Fitting a minibinder to a Deinococcus VapC toxin

The site on this type II toxin-antitoxin system VapC family toxin from Deinococcus poses a mixed chemical problem. Its largely helical surface sets greasy side chains among acidic ones, so a binder has to cover hydrocarbon without burying charges away from water or a partner. All structures and outcomes here are computed, with binding judged from predicted complexes rather than measured.

The target: MTALYVDANAIAKLYLSDETGQETVFTALDGHAVIATSAITYAEVTGLLARAFHDGRIEGEQYDELAAAFGQDWNTVKVYDVSTPLSQIAARLMKSQRGLRAMDALHLASALTLRQSTALRFLTFDTRLEQTARNLMPDAFA

The starting binder, 80 residues long: SSSILEVREIVLEELAKHYGVSPDEVALFFSLAHGDTFKLLLRIGNNRRFRVKVDREGPNRFRIVIVDDDGEELRIEVER

In silico complex, binder last:
Amino acid sequence: MTALYVDANAIAKLYLSDETGQETVFTALDGHAVIATSAITYAEVTGLLARAFHDGRIEGEQYDELAAAFGQDWNTVKVYDVSTPLSQIAARLMKSQRGLRAMDALHLASALTLRQSTALRFLTFDTRLEQTARNLMPDAFA
Amino acid sequence: SSSILEVREIVLEELAKHYGVSPDEVALFFSLAHGDTFKLLLRIGNNRRFRVKVDREGPNRFRIVIVDDDGEELRIEVER
């Protein structure tokens, strides 16, 4: 049984993307019984919703509806908190991976922690994060 | 038109009713909407997963198709 680790960029497509982006993520979610992410994903996704509202891309009522739907979905995922041990893993990754951002390193650290207990797929639409994840976890992209 | 939250509640209630469980035993985990069509993923317990499609056919009328992991289909018409 393979888990799916999602970053904020990937999961946000369910709420803020066109039909094709929504379907791509929905299909990936359907293929896995366990969906996992980092605690930082909550702030990242709700931040994207807030930005969409501030930019006039969505209305306030639509923001409320999407945020509520995301909150319901959040109760169903496996969440990796940002602990000191996990942050230390992220720090080692940032030293070894030139230009790796702290938030991306936290996602990778969470995914590597999950990988210790189960096979996983890693889903992001950020090409830089995807390439780093491929290098660290090539089996998560097969 | 119906909100994704309204559709989520309808599906949760219909699935719980059909399988004879409390709505609290049904986990809804992700949905999407395009126009009058909705897709949802739901679960009862650890190993009963359901793929749901909802089409809004009128102001208060919904056609629901629920497919379990064995491919068994359940079709429901709902009017609210």

The binder meets the target with its first helix and three strands. Each mutant is compared with the parent sequence, meaning the best design so far.

Q: For binding to the target, is Arg8Phe an upgrade or a downgrade?

A: A large predicted downgrade. Arg8, on the binder's first helix, forms a salt bridge with target Asp73 and hydrogen-bonds to Gln72 and the Ala69 backbone. Phenylalanine can do neither and finds no lasting contact. Binder Leu5 also loses its packing, suggesting that the arginine anchors this helix.

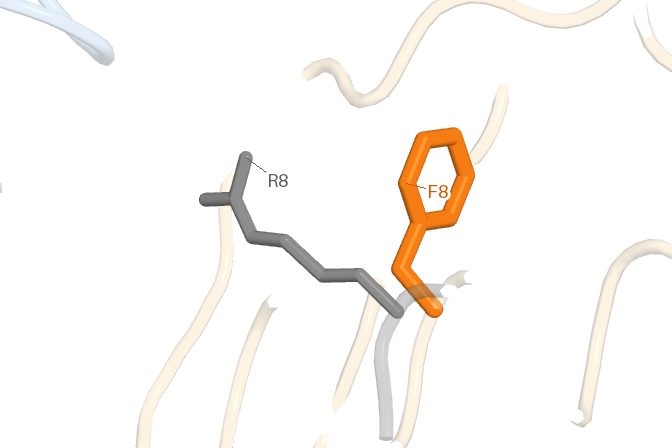
Arg8Phe, with the old binder laid onto the new pose, has the old side chain in gray and the new in orange, while target residues, blue in close-ups, are too distant to draw. Only one of the repeated predictions is pictured each time, with dashes for its possible hydrogen bonds; a bond that most other predictions lack is treated as absent in the text.

Q: Would Phe30His with Leu32Met leave binding unaffected?

A: No, predicted binding drops. Both sit on the binder's first strand. Phe30 fills a hydrophobic patch of target Ile11, Leu14, Leu29, Ile35 and Val77, beside Asp73. The more polar histidine loses both isoleucines and the valine, while Met32 adds target Leu14 to leucine's contacts. Histidine is the likelier culprit, though the pair cannot prove it.

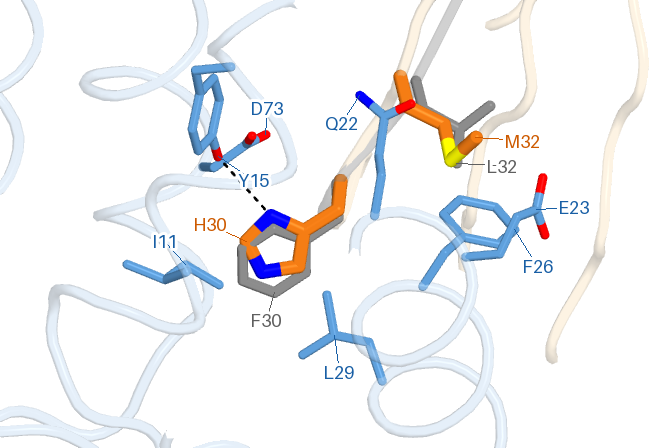
Phe30His and Leu32Met are shown with target Ile11, Gln22, Glu23, Phe26, Leu29 and Asp73.

Q: How does a mutant with Leu5Ile, Leu28Gln and Leu32Lys compare with the parent sequence in affinity?

A: It falls short in the prediction. On the binder's helix, Ile5 keeps target Ala68 and Ala69 but loses Glu65. On the first strand, Gln28 gains hydrogen bonds to the backbone of target His32 and Ala33, and Lys32 trades packing against Glu23 for a salt bridge. New polar contacts do not guarantee a gain, and no single replacement can be blamed.

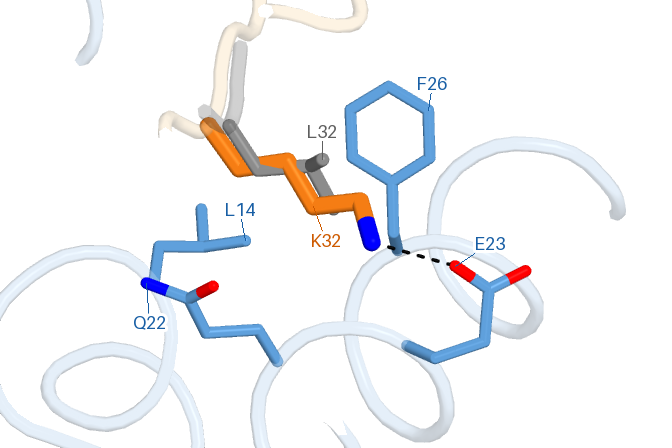
Leu32Lys is shown with target Leu14, Gln22, Glu23 and Phe26.

Q: Is this binder improved by Arg49Asp?

A: It appears not; predicted binding hardly changes. Arg49, on the third strand, only grazes target Asp30, His32 and Ala33, and aspartate makes no regular contact. Reversing the charge probably matters little because the arginine contributes little in this pose.

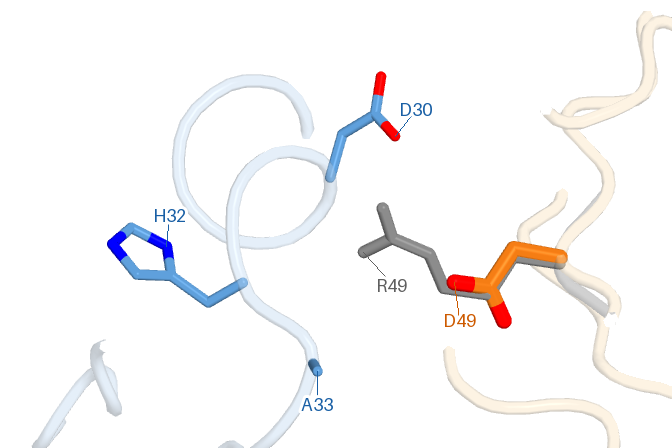
Arg49Asp is shown with target Asp30, His32 and Ala33.

Q: How would binding shift if the binder took on His34Lys?

A: It is not expected to shift. His34, on the first strand, rests against target Glu19 and hydrogen-bonds to Gln22. Lysine holds neither, despite the nearby acid, so these contacts look dispensable. The starting design remains the parent sequence.

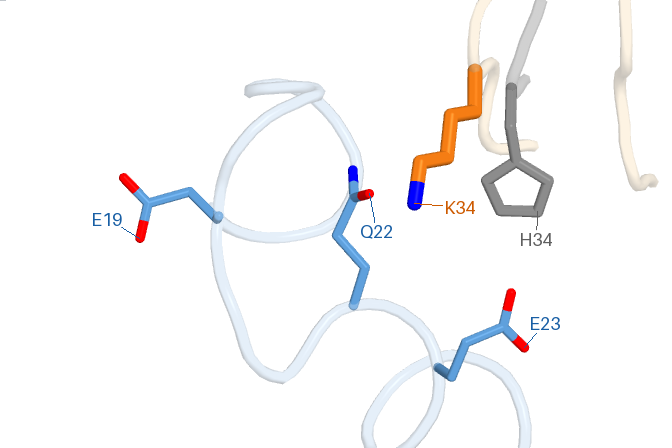
His34Lys is shown with target Glu19, Gln22 and Glu23.

Q: Is Phe29Ala with Phe30Leu an upgrade or a downgrade?

A: A steep downgrade in predicted binding. Both binder side chains shrink. Ala29 scarcely reaches target Thr76, which the ring had covered, and Leu30 keeps only target Leu14, Leu29 and Asp73. Leucine is greasy but may be too small for the patch, although either replacement could contribute.

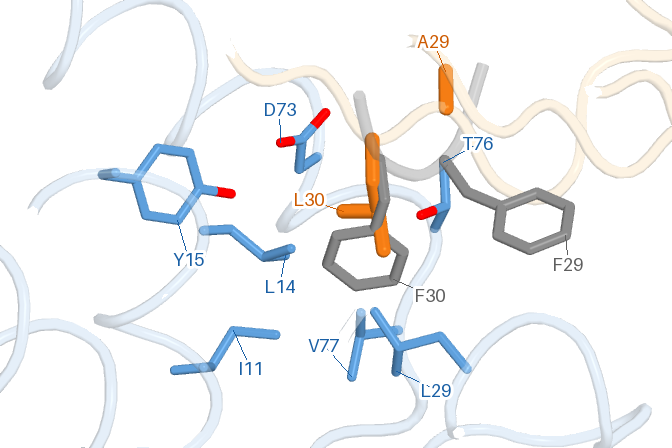
Phe29Ala and Phe30Leu are shown with target Ile11, Leu14, Leu29, Asp73, Thr76 and Val77.

Q: Is it true that Arg8Met with Leu41Asn would leave binding unaffected?

A: No, predicted binding drops sharply, and the complex cannot be modelled reliably. Methionine lacks the charge that pairs with target Asp73. Asparagine puts a polar group on the second strand where Leu41 lay against target Phe26, Leu29 and Asp30. Either loss could matter.

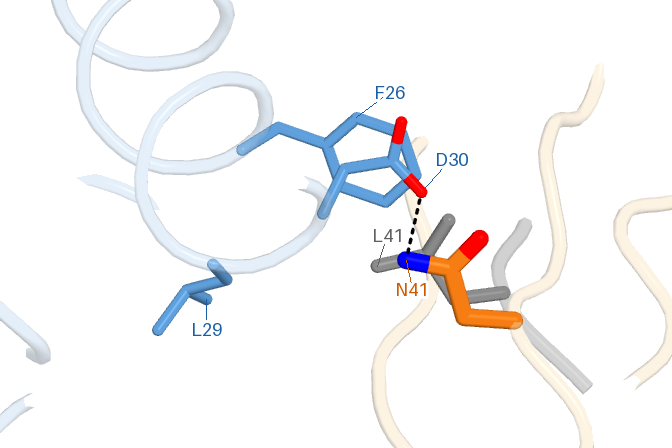
Leu41Asn is shown with target Phe26, Leu29 and Asp30.

Q: How does Phe30Met compare with the parent sequence in affinity?

A: It is predicted to fall short. Methionine retains target Ile11, Leu14, Leu29 and Asp73, but loses Ile35, Val77 and the backbone hydrogen bond to Asp73. This replacement comes alone, and it suggests that a broad, rigid ring fills the patch better than a flexible hydrophobic chain.

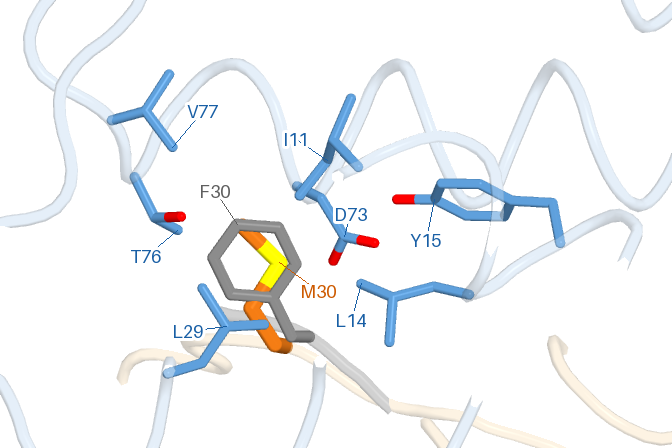
Phe30Met is shown with target Ile11, Leu14, Leu29, Asp73 and Val77.

Q: Does Arg51Tyr improve this binder?

A: It appears not; modelled binding worsens. Arg51, on the third strand, lies against target Asp30 and forms a salt bridge with it. Tyrosine contacts target Phe26 instead, which apparently does not repay the lost charge pair.

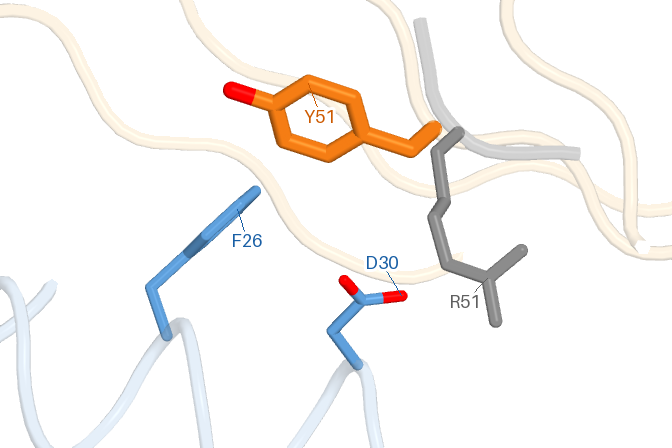
Arg51Tyr is shown with target Phe26 and Asp30.

Q: What would Leu32Tyr do to binding?

A: It is predicted to strengthen it. Tyrosine keeps leucine's packing against target Gln22, Glu23 and Phe26, extends to Leu14 and hydrogen-bonds to Glu23. A ring with a polar tip plausibly suits a spot that is part greasy and part acidic. This mutant becomes the parent sequence.

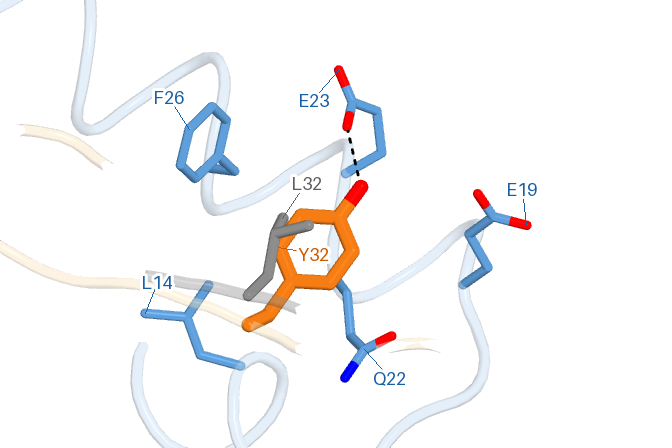
Leu32Tyr is shown with target Leu14, Glu19, Gln22, Glu23 and Phe26.

Q: Is Ala27Gln with Phe29Leu an upgrade or a downgrade?

A: A predicted upgrade. On the first strand, Gln27 reaches target Thr76, which alanine did not, and Leu29 keeps the contact that phenylalanine had with it. Binder Arg49 also gains a hydrogen bond to the backbone of target His32. Fuller coverage of the threonine may help, but the credit cannot be divided. Both replacements are carried forward.

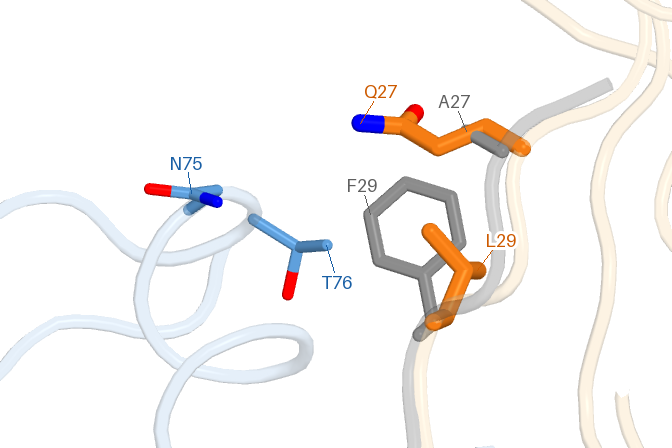
Ala27Gln and Phe29Leu are shown with target Asn75 and Thr76.

Q: Would Ala33Gln leave binding unaffected?

A: Yes, essentially unaffected in the model. This first-strand residue hydrogen-bonds to target Gln22 through its backbone, which glutamine does equally well. The longer side chain adds no contact and is not kept.

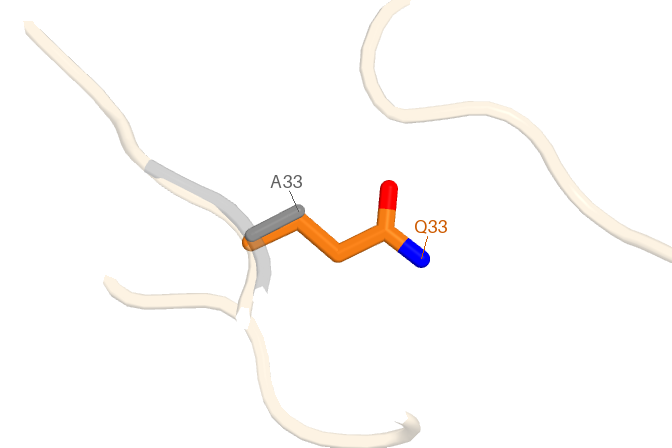
Ala33Gln is shown with no target residue near enough to draw.

Q: How does a mutant with Ile4Leu, Val52Ala and Asp70Gln compare with the parent sequence?

A: It outperforms the parent in predicted affinity. Binder Ile4 by now only brushes target Ala69, whereas Leu4 packs against Glu65 and hydrogen-bonds to it through its backbone. Binder Ser3 and Leu5 gain backbone bonds to the same glutamate, a natural partner for the free amides at the start of a helix. Position 52, on the third strand, and 70, in a loop, stay off the interface but could act indirectly. All three replacements are kept.

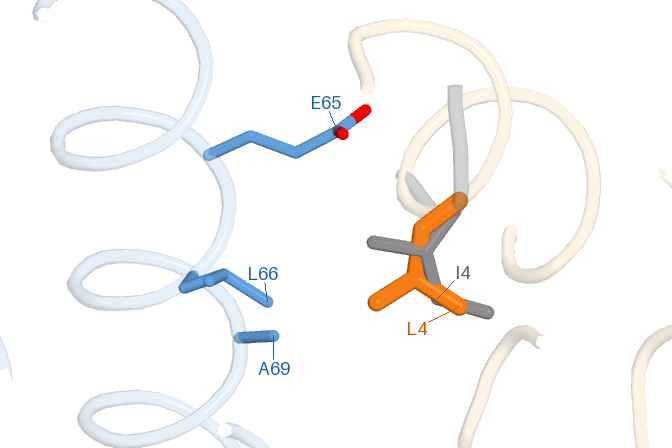
Ile4Leu is shown with target Glu65, Leu66 and Ala69.

Q: Is the binder improved by Ser3His, Gln27Glu and Tyr32Met together?

A: It appears not; the prediction stays about level. His3 loses the backbone bond to target Glu65, and Glu27 still rests on Thr76. Met32 keeps all of tyrosine's packing, including target Leu14, without the hydrogen bond to Glu23. Packing may therefore matter more than that bond, unless the replacements offset one another.

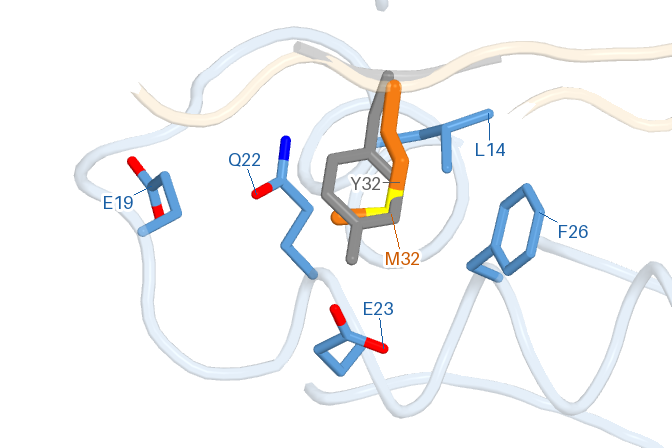
Tyr32Met is shown with target Leu14, Glu19, Gln22, Glu23 and Phe26.

Q: How would binding shift with Phe30Glu?

A: It is predicted to weaken greatly, and no dependable pose emerges. A carboxylate replaces the ring that filled the hydrophobic patch. In the same pose it would sit among greasy residues and close to target Asp73, probably paying for both lost water and charge repulsion.

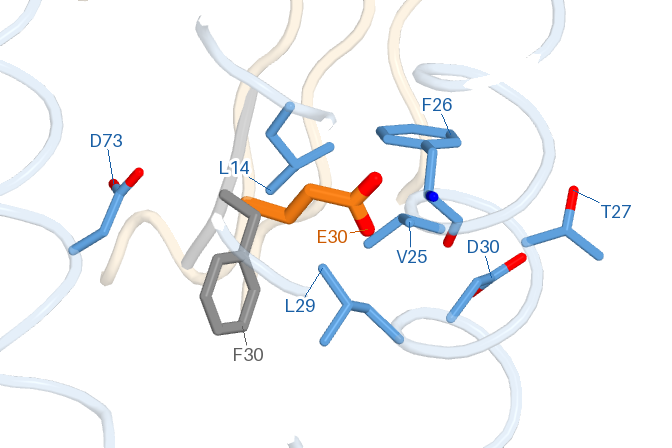
Phe30Glu, laid onto the earlier design's pose, is shown with target Leu14, Phe26, Leu29, Asp30 and Asp73.

Q: Is the combination of Ser2Arg, Gln27Leu and Tyr32Trp an upgrade or a downgrade?

A: A downgrade, as computed. Binder Arg2 keeps its backbone bond to target Glu65 and adds a salt bridge with Glu61, while Leu27 still covers Thr76. Trp32 extends its packing to target Glu19 but loses the hydrogen bond to Glu23. Since Met32 also lacked that bond in a mutant that held level, the contacts offer no clear explanation.

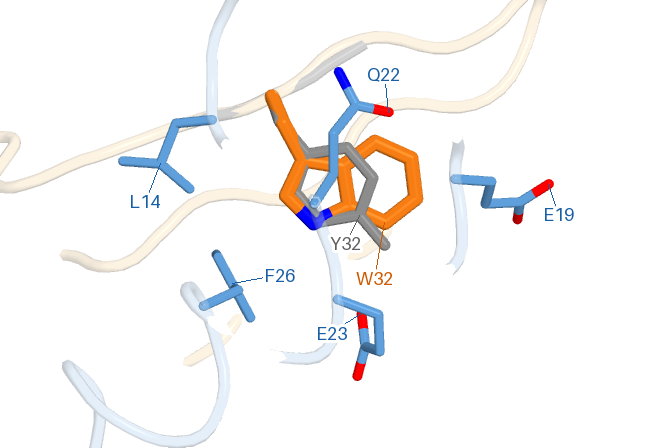
Tyr32Trp is shown with target Leu14, Glu19, Gln22, Glu23 and Phe26.

Q: Is it true that Leu40Arg would leave binding unaffected?

A: No, predicted binding falls a long way. On the second strand, both residues only skim target Phe26, yet binder Ser3 and Leu5 lose their hold on target Glu65. Leu40 may support the binder's own fold, with a charge there disturbing the placement of the helix.

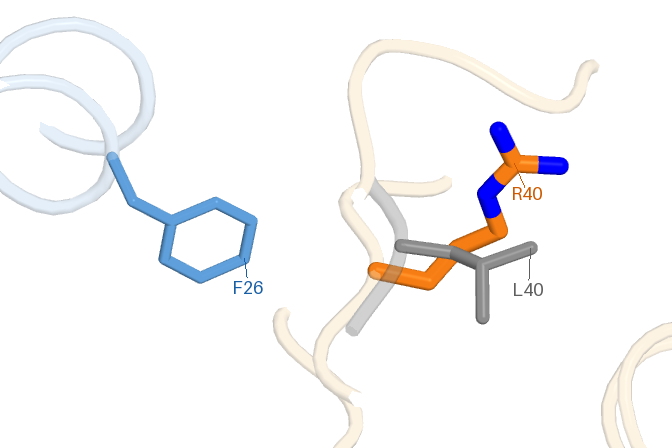
Leu40Arg is shown with target Phe26.

Q: How does Leu29Asn with Lys39Ile compare with the parent sequence in affinity?

A: It falls far short in the prediction. Binder Asn29 largely loses target Thr76. Ile39, on the second strand, keeps target Phe26 but gives up lysine's salt bridge to Glu23, and binder Tyr32 loses its bond to that glutamate too. A new hydrogen bond from binder His34 to target Glu19 does not appear to compensate. Either replacement may be responsible.

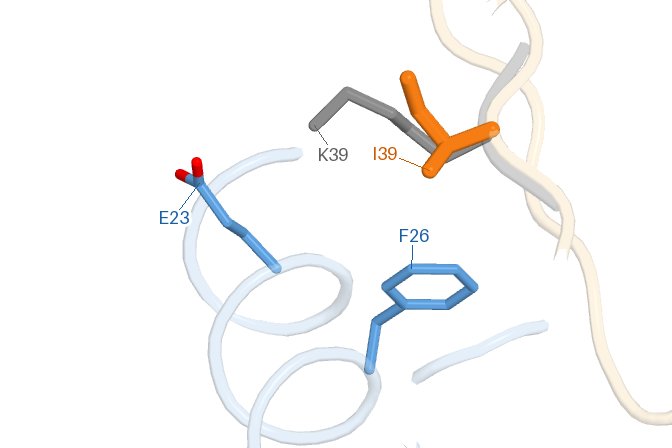
Lys39Ile is shown with target Glu23 and Phe26.

The best design overall carries Ile4Leu, Ala27Gln, Phe29Leu, Leu32Tyr, Val52Ala and Asp70Gln. It is predicted to bind far better than the start, with a confidently modelled interface.

Its sequence: SSSLLEVREIVLEELAKHYGVSPDEVQLLFSYAHGDTFKLLLRIGNNRRFRAKVDREGPNRFRIVIVDDQGEELRIEVER

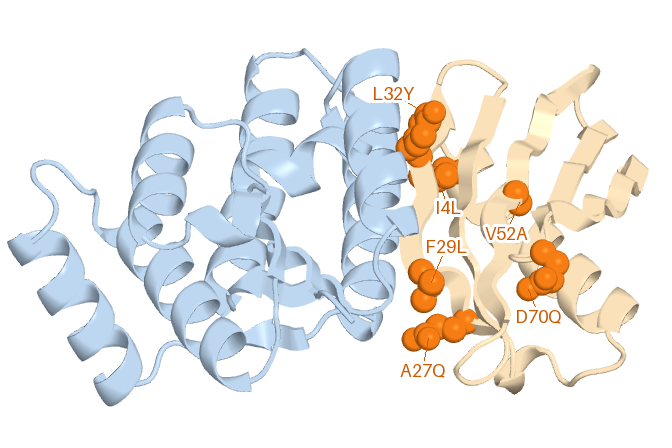
The final complex shows the target in pale blue, the binder in pale orange and the side chains that differ from the start as orange spheres.

The predictions favor a hydrophobic center flanked by partners for the target's acids. Binder position 30 wants phenylalanine in the patch around target Leu14 and Leu29. Position 32 does well with tyrosine, and perhaps methionine, spanning target Leu14, Glu23 and Phe26. Binder Gln27 and Leu29 cover target Thr76, and Leu41 covers target Phe26 and Leu29, though none was tested alone.

Around that center, the predictions favor binder Arg8 against target Asp73, Arg51 against Asp30 and, less certainly, Lys39 against Glu23, with the start of the binder's helix offering its backbone to Glu65. Binder positions 33, 34 and 49 tolerated the replacements tried, although Arg49 pairs with target Asp30 in the final model. The changes to avoid are a smaller or charged side chain at binder position 30, loss of the arginine at 8 or 51, and a positive charge in place of Leu40.